A tryptophan, the only one in the binding site, sat at one end of a largely hydrophobic helical surface on the target, the ryanodine receptor Ryr from Pseudomonadota. All structures and binding outcomes described here were predicted, and none was measured.

Target sequence: MARATELLSDAVEAIARVNHDVWAAKRIAEGWRYGPQRDDTGKLHPDLVAYEHLNEGEKAYDRETAQVIVAELLRRGLIKPGGMA

Starting minibinder, 67 residues: MTLRERFKRIADRNPELRKAYESLPPEFQKKFLEILDLFDGDFSDEEAKIVAEFLLLFIEQYVKNYQ

This is the structural model for those sequences.
């Protein structure tokens, strides 16, 4: 029970991380950099840090997005809640 | 067959799937394959196609829509 939930949590976390880090890498390649407040003219964005350095509210947003993906795959029967160890 | 193994087989036959995967920077292509490893099971080609399409489309949409 706890292991099956943990395996799905690992997938949710991995998807959340990739979504953010790919976005950040593309913004940085376009000349954006970190700034504590968003500044579109200056190309500053407060989320231009690695996923692990995001605040918990931003990580929660990314996890919720990833959970939608995982939940839909579960609903379709395409993945399972995780292997039993 | 694992999801990663199935994905590699079907990518050559599915141009939109291959294009989506190849649009990821190389380091994230590896990370995507590692995500596929997190889903246990014995996957058919059709199951693997749907799962991979869903994940790659979602990454693409997230990147395009995140402000």
């Amino acid at each position: 029970m706890a292991r099956a939930t943990e395996l799905l949590s690992d997938a949710v976390e991995a998807i959340a991380r990739v979504n953010h880090d790919v976005w950040a890498a593309k913004r940085i390649a376009e000349g954006w950099r970190y700034g504590p407040q968003r500044d579109d003219t200056g190309k500053l964005h407060p989320d231009l840090v690695a996923y692990e350095h995001l605040n918990e509210g931003e990580k929660a947003y990314d996890r919720e997005t990833a959970q939608v993906i995982v939940a839909e795959l579960l609903r379709r029967g395409l993945i399972k809640p995780g292997g039993m160890a | 067959m694992t999801l990663r193994e199935r994905f590699k087989r079907i990518a050559d036959r599915n141009p939109e799937l291959r294009k989506a995967y190849e649009s990821l920077p190389p380091e994230f292509q590896k990370k995507f394959l590692e995500i596929l490893d997190l889903f246990d099971g014995d996957f058919s080609d059709e199951e693997a196609k749907i799962v991979a399409e869903f994940l790659l489309l979602f990454i693409e949409q997230y990147v395009k829509n995140y402000q």

The binder laid its third and fourth helices across this surface, and its tail reached past the tryptophan, Trp23, toward a group of polar target residues. Each trial made substitutions in the parent sequence, meaning the best binder up to that point.

## Trial 1: position 55

Changing leucine 55 to lysine greatly reduced predicted binding. From the fourth helix, the leucine had rested against the target's Ile15 and Leu73, whereas the variant could not be placed reliably. Burying a charge among those hydrocarbon side chains was probably too costly.

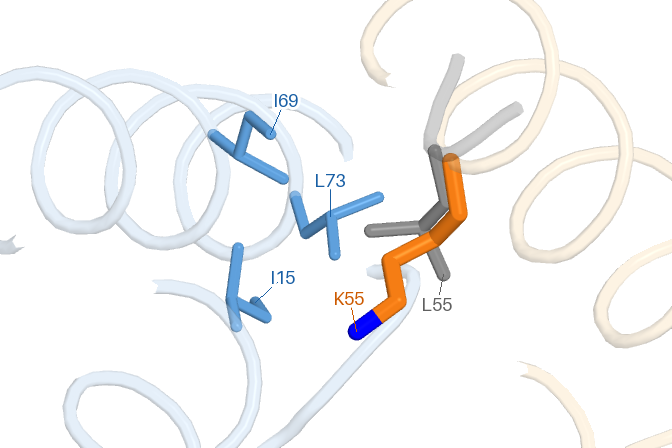
Leucine 55 (gray) to lysine (orange), with target residues Ile15, Ile69 and Leu73 in blue. The close-ups each come from a single predicted structure, whose polar contacts are dashed; the discussion ignores those that don't recur across predictions.

## Trial 2: positions 24, 50 and 63

Leucine 24 to tyrosine, isoleucine 50 to asparagine and valine 63 to leucine together ranked far lower. In the parent sequence, loop residue Leu24 grazed target Val22, Ile50 met target Leu78, and Val63 lay against target Val22 and Trp23. No dependable complex emerged, and the three effects could not be separated.

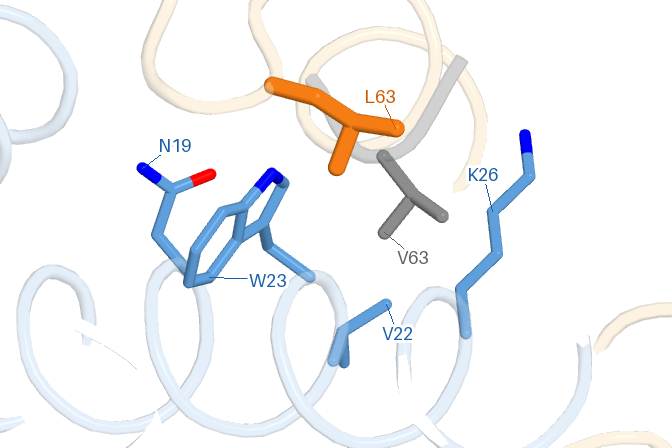
Valine 63 to leucine, near the target's Val22 and Trp23.

## Trial 3: position 66

With tyrosine 66 changed to tryptophan, the design ranked lower. This tail position still touched target Trp23 and Tyr61 and added a backbone hydrogen bond to Arg27, but lost its hydrogen bonds to Asp47 and Glu58. The larger ring may have fitted this polar edge less well.

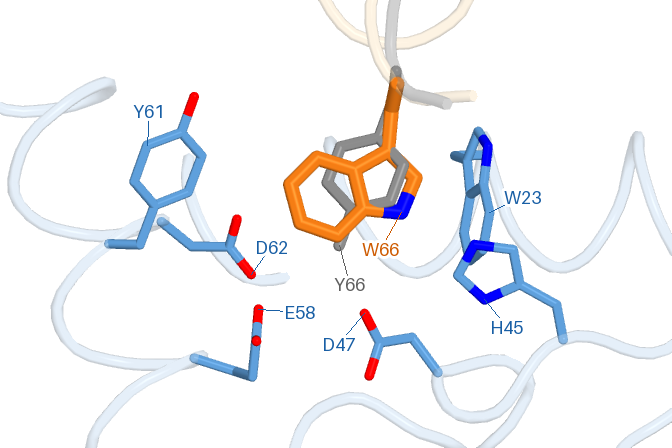
Tyrosine 66 to tryptophan, among target Trp23, Asp47, Glu58 and Tyr61.

## Trial 4: positions 38 and 63

Pairing leucine 38 to valine with valine 63 to tyrosine sharply reduced predicted binding. Leu38 had covered target Ala11, and Val63 target Val22 and Trp23, but the variant's placement was uncertain. Shorter reach at 38 or crowding at 63 could have been responsible.

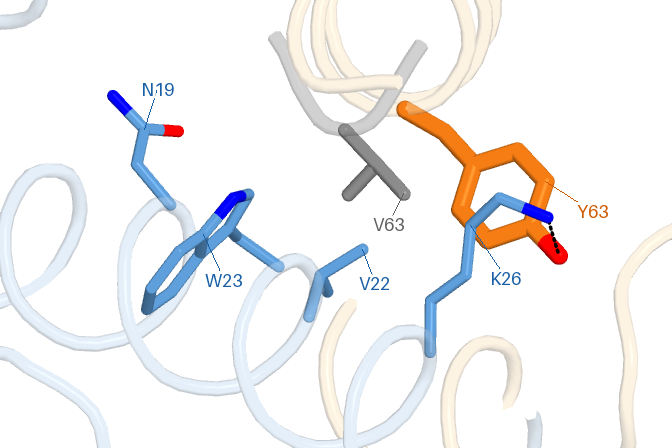
Valine 63 to tyrosine, beside target Val22, Trp23 and Lys26.

## Trial 5: positions 35, 43 and 51

A variant combining isoleucine 35 to leucine, phenylalanine 43 to valine and valine 51 to isoleucine ranked far lower. All three positions kept their target partners, so local contacts did not explain the drop. Farther away, binder Tyr62 lost target His20, Val63 left Trp23, and Tyr66 lost its backbone hydrogen bond to Trp23, suggesting that the binder had shifted.

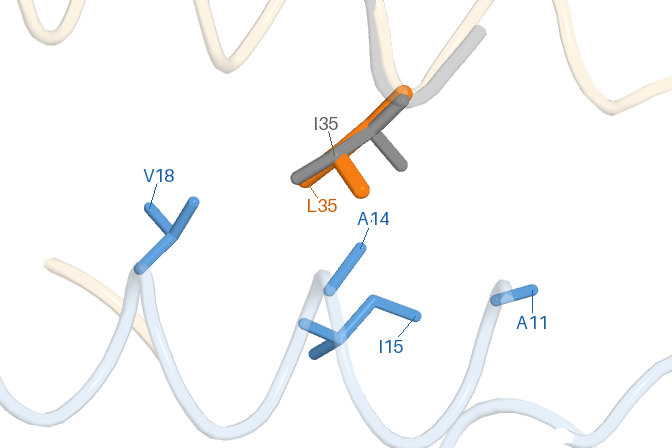
Isoleucine 35 to leucine, facing target Ala14, Ile15 and Val18.

## Trial 6: positions 35, 39 and 63

Isoleucine 35 to glutamine, phenylalanine 39 to isoleucine and valine 63 to isoleucine left predicted binding much reduced, with no convincing bound arrangement. Ile35 had covered target Ala14, Ile15 and Val18, while Phe39 bridged target Ala11 and Ile79. A polar amide would be expected to suit that surface poorly, although its effect was not isolated.

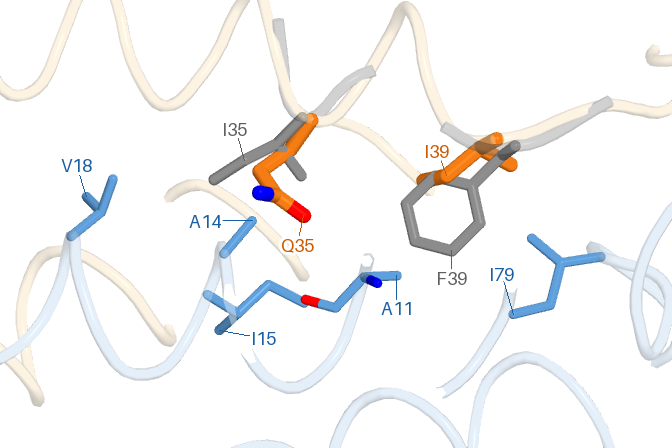
Isoleucine 35 to glutamine and phenylalanine 39 to isoleucine, overlaid on the parent's pose near target Ala11, Ile15 and Ile79.

## Trial 7: position 58

Changing phenylalanine 58 to alanine improved predicted binding, and this variant became the parent sequence. The ring had reached from the fourth helix to target Thr65 and Ile69, while alanine touched only Ile69. A gain despite lost contact suggested that the rigid ring had fitted awkwardly between the helices.

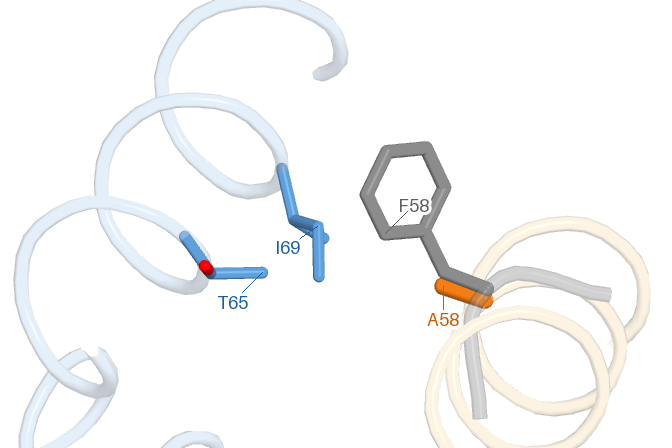
Phenylalanine 58 to alanine, opposite target Thr65 and Ile69.

## Trial 8: positions 38 and 54

Leucine 38 to alanine with phenylalanine 54 to methionine ranked far below the new parent sequence. Leu38 had contacted target Asp10 and Ala11, and Phe54 had spanned target Ile69, Glu72 and Leu73. The variant found no reliable binding position, perhaps because both helices gave up hydrophobic surface at once.

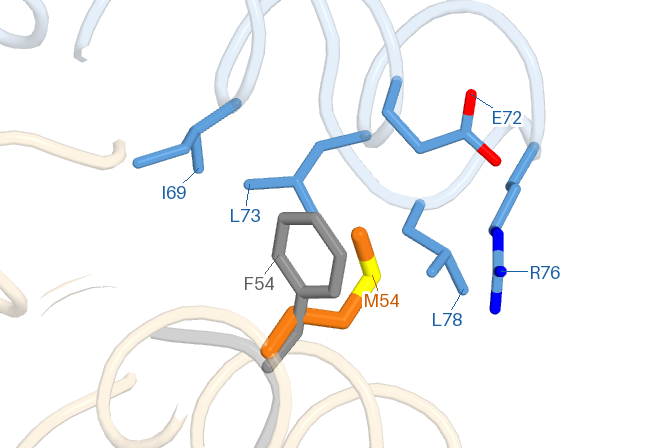
Phenylalanine 54 to methionine, by target Ile69, Glu72 and Leu73.

## Trial 9: position 43

The loop substitution of phenylalanine 43 to leucine strongly reduced predicted binding. Leucine actually made fuller contact with target Leu78, which also gained binder Glu47 as a partner and lost binder Ile50. These exchanges did not readily explain so large a drop; the ring may have supported the binder's own shape.

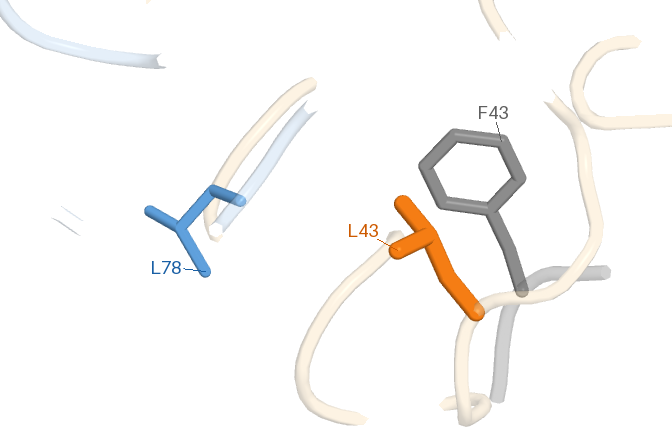
Phenylalanine 43 to leucine, next to target Leu78.

## Trial 10: positions 35 and 67

When isoleucine 35 went to lysine and glutamine 67 to tryptophan, the design ranked far lower and gave no trustworthy complex. Lysine brought a charge to the position facing target Ala14, Ile15 and Val18. Tryptophan added bulk where the binder's terminal backbone had hydrogen-bonded to target Arg27, Arg38 and His45. Either could have done the damage.

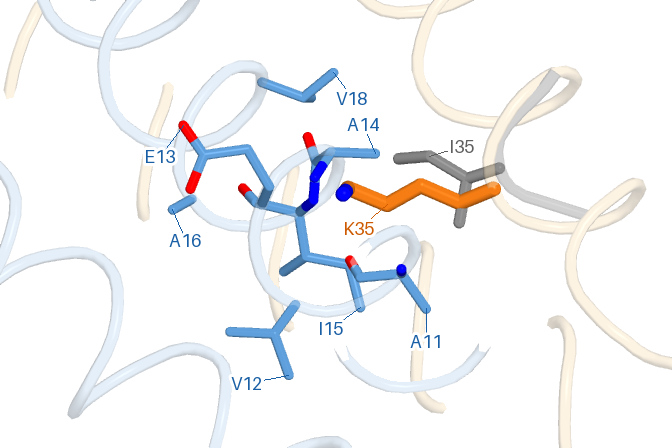
Isoleucine 35 to lysine, superimposed on the parent's pose beside target Ala14, Ile15 and Val18.

## Trial 11: position 62

Tyrosine 62 to phenylalanine greatly reduced predicted binding. The ring stayed against target Asn19, His20 and Trp23, but without its hydroxyl it could not hydrogen-bond to target Asp62. The tail also lost backbone hydrogen bonds to target Trp23 and Arg27, suggesting that the hydroxyl helped position this whole end of the binder.

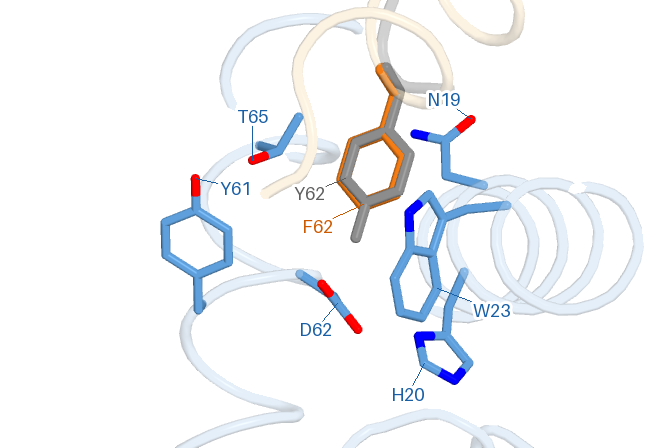
Tyrosine 62 to phenylalanine, with target Asn19, Trp23 and Asp62.

## Trial 12: positions 63 and 66

Valine 63 to alanine plus tyrosine 66 to histidine ranked higher, and both were carried forward. Alanine kept contact with target Trp23 and released Val22. Histidine retained the packing and backbone hydrogen bond with Trp23, while giving up target Tyr61 and Asp47. Smaller side chains may have settled more easily around the tryptophan, but neither substitution was tested alone.

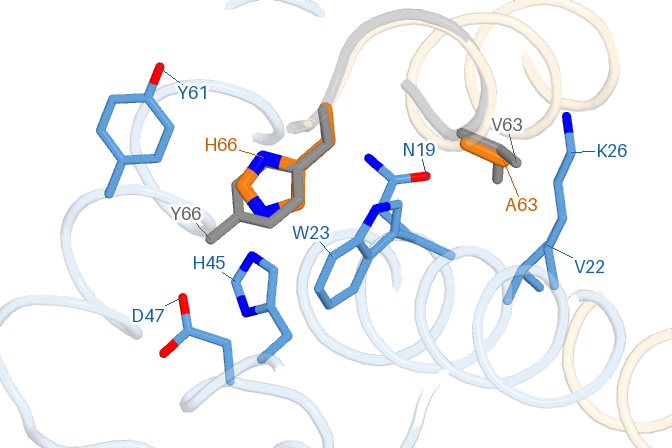
Valine 63 to alanine and tyrosine 66 to histidine, around target Val22, Trp23 and Tyr61.

## Trial 13: positions 55 and 62

After leucine 55 was changed to isoleucine and tyrosine 62 to leucine, predicted binding was much reduced. Leu55 had pressed against target Ile15 and Leu73, but isoleucine only brushed Ile15 and Ile69. Leu62 kept target Thr65 while losing Asn19, Trp23 and the hydrogen bond to Asp62. That last loss echoed trial 11, though both substitutions may have contributed.

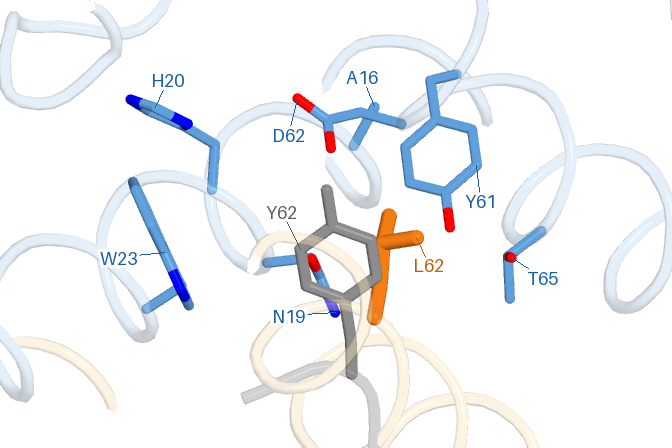
Tyrosine 62 to leucine, amid target Asn19, Trp23, Asp62 and Thr65.

## Trial 14: positions 31, 54 and 58

Lysine 31 to glutamine, phenylalanine 54 to tyrosine and alanine 58 to arginine together improved predicted binding and entered the parent sequence. Gln31, in the third helix, settled onto target Val18, which lysine had only skimmed. Tyr54 preserved the ring's contacts with target Ile69, Glu72 and Leu73. Arg58 still met Ile69, plausibly through its flexible hydrocarbon stem, and binder Val51 gained target Leu73. No single substitution could be credited.

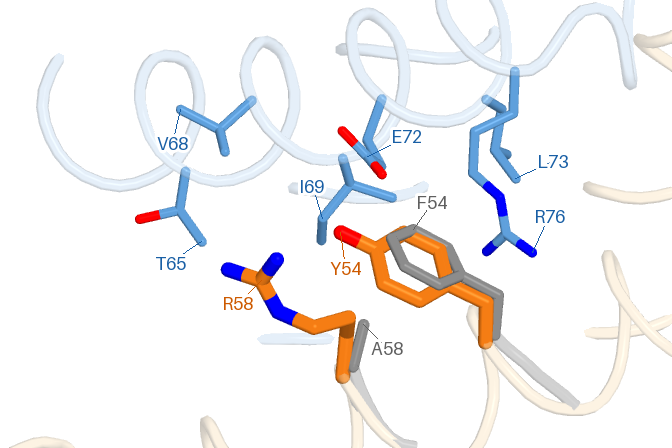
Phenylalanine 54 to tyrosine and alanine 58 to arginine, along target Ile69, Glu72 and Leu73.

## Trial 15: positions 35, 51 and 67

The combination of isoleucine 35 to phenylalanine, valine 51 to isoleucine and glutamine 67 to aspartate ranked far lower. Asp67 formed a salt bridge with target Arg38 but lost the backbone hydrogen bond to Arg27. Phe35 lost target Val18, Ile51 and Leu55 lost target Leu73, and Leu38 left target Asp10 and Ala11. The larger side chains may have propped the helices apart, outweighing the new charge pair.

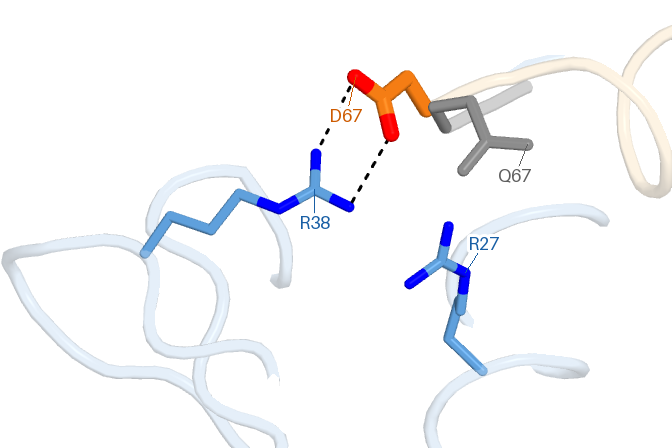
Glutamine 67 to aspartate, near target Arg27 and Arg38.

## Trial 16: position 28

Changing phenylalanine 28 to lysine, in the third helix, reduced predicted binding by a wide margin. Lysine kept target Asp21 and Val22 but lost Ala25, while binder Leu38 and Leu55 parted from target Asp10 and Leu73, respectively. Despite the nearby acid, this spot apparently preferred a broad nonpolar ring to a positive charge.

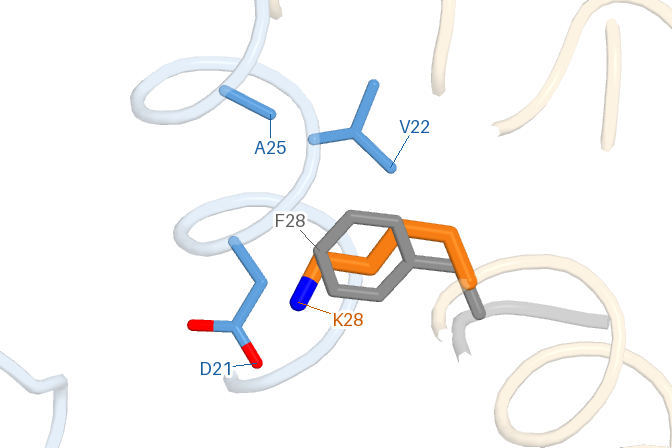
Phenylalanine 28 to lysine, against target Asp21, Val22 and Ala25.

## Trial 17: position 35

Isoleucine 35 to leucine on its own left predicted binding essentially unchanged, and the parent sequence was retained. Leucine kept target Ala14 and Ile15 but lost Val18, while binder Leu55 picked up Ile15, perhaps in compensation. This pointed to positions 43 or 51 as the trouble in trial 5, although the parent sequence had since changed.

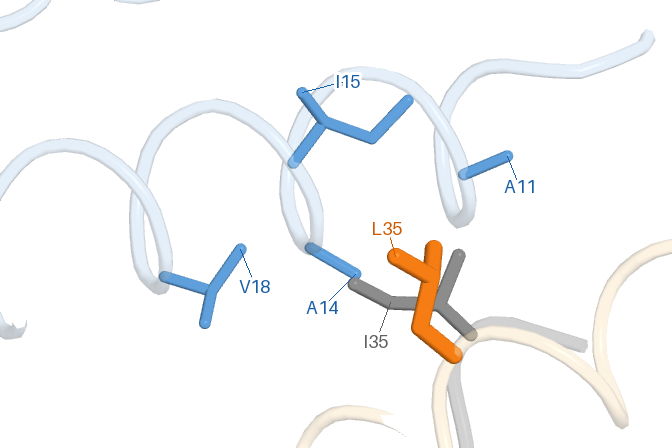
Isoleucine 35 to leucine, alongside target Ala11, Ala14, Ile15 and Val18.

## What the predictions favored

The best design came from trial 14 and ranked far higher than the start, with a confidently predicted interface. Its new residues were Gln31, Tyr54, Arg58, Ala63 and His66.

Final sequence: MTLRERFKRIADRNPELRKAYESLPPEFQKQFLEILDLFDGDFSDEEAKIVAEYLLLRIEQYAKNHQ

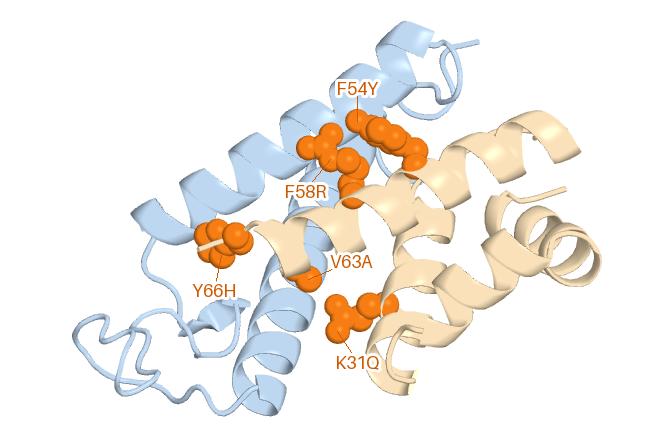
The final complex, with the target in pale blue, the binder in pale orange and side chains that differ from the start as orange spheres.

The predictions favored a continuous hydrophobic face on the binder. Phe28, isoleucine or leucine at 35, Leu38 and Phe39 covered the target helix from Asp10 to Ala25. Ile50, Val51, an aromatic ring at 54 and Leu55 covered target Ile69, Leu73 and Leu78, with Phe43 best kept in the nearby loop. Positions 38, 39, 50, 51 and 54 changed only in combinations, so their individual needs were less certain.

Beside target Trp23, the predictions favored tyrosine at 62, its hydroxyl reaching target Asp62, along with the compact pair Ala63 and His66 and a tail backbone able to bond to target Trp23, Arg27, Arg38 and His45. Position 58 accepted alanine or, with accompanying substitutions, arginine. The clearest things to avoid were lysine at 28 or 55, leucine at 43, phenylalanine at 58 or 62, and tryptophan at 66.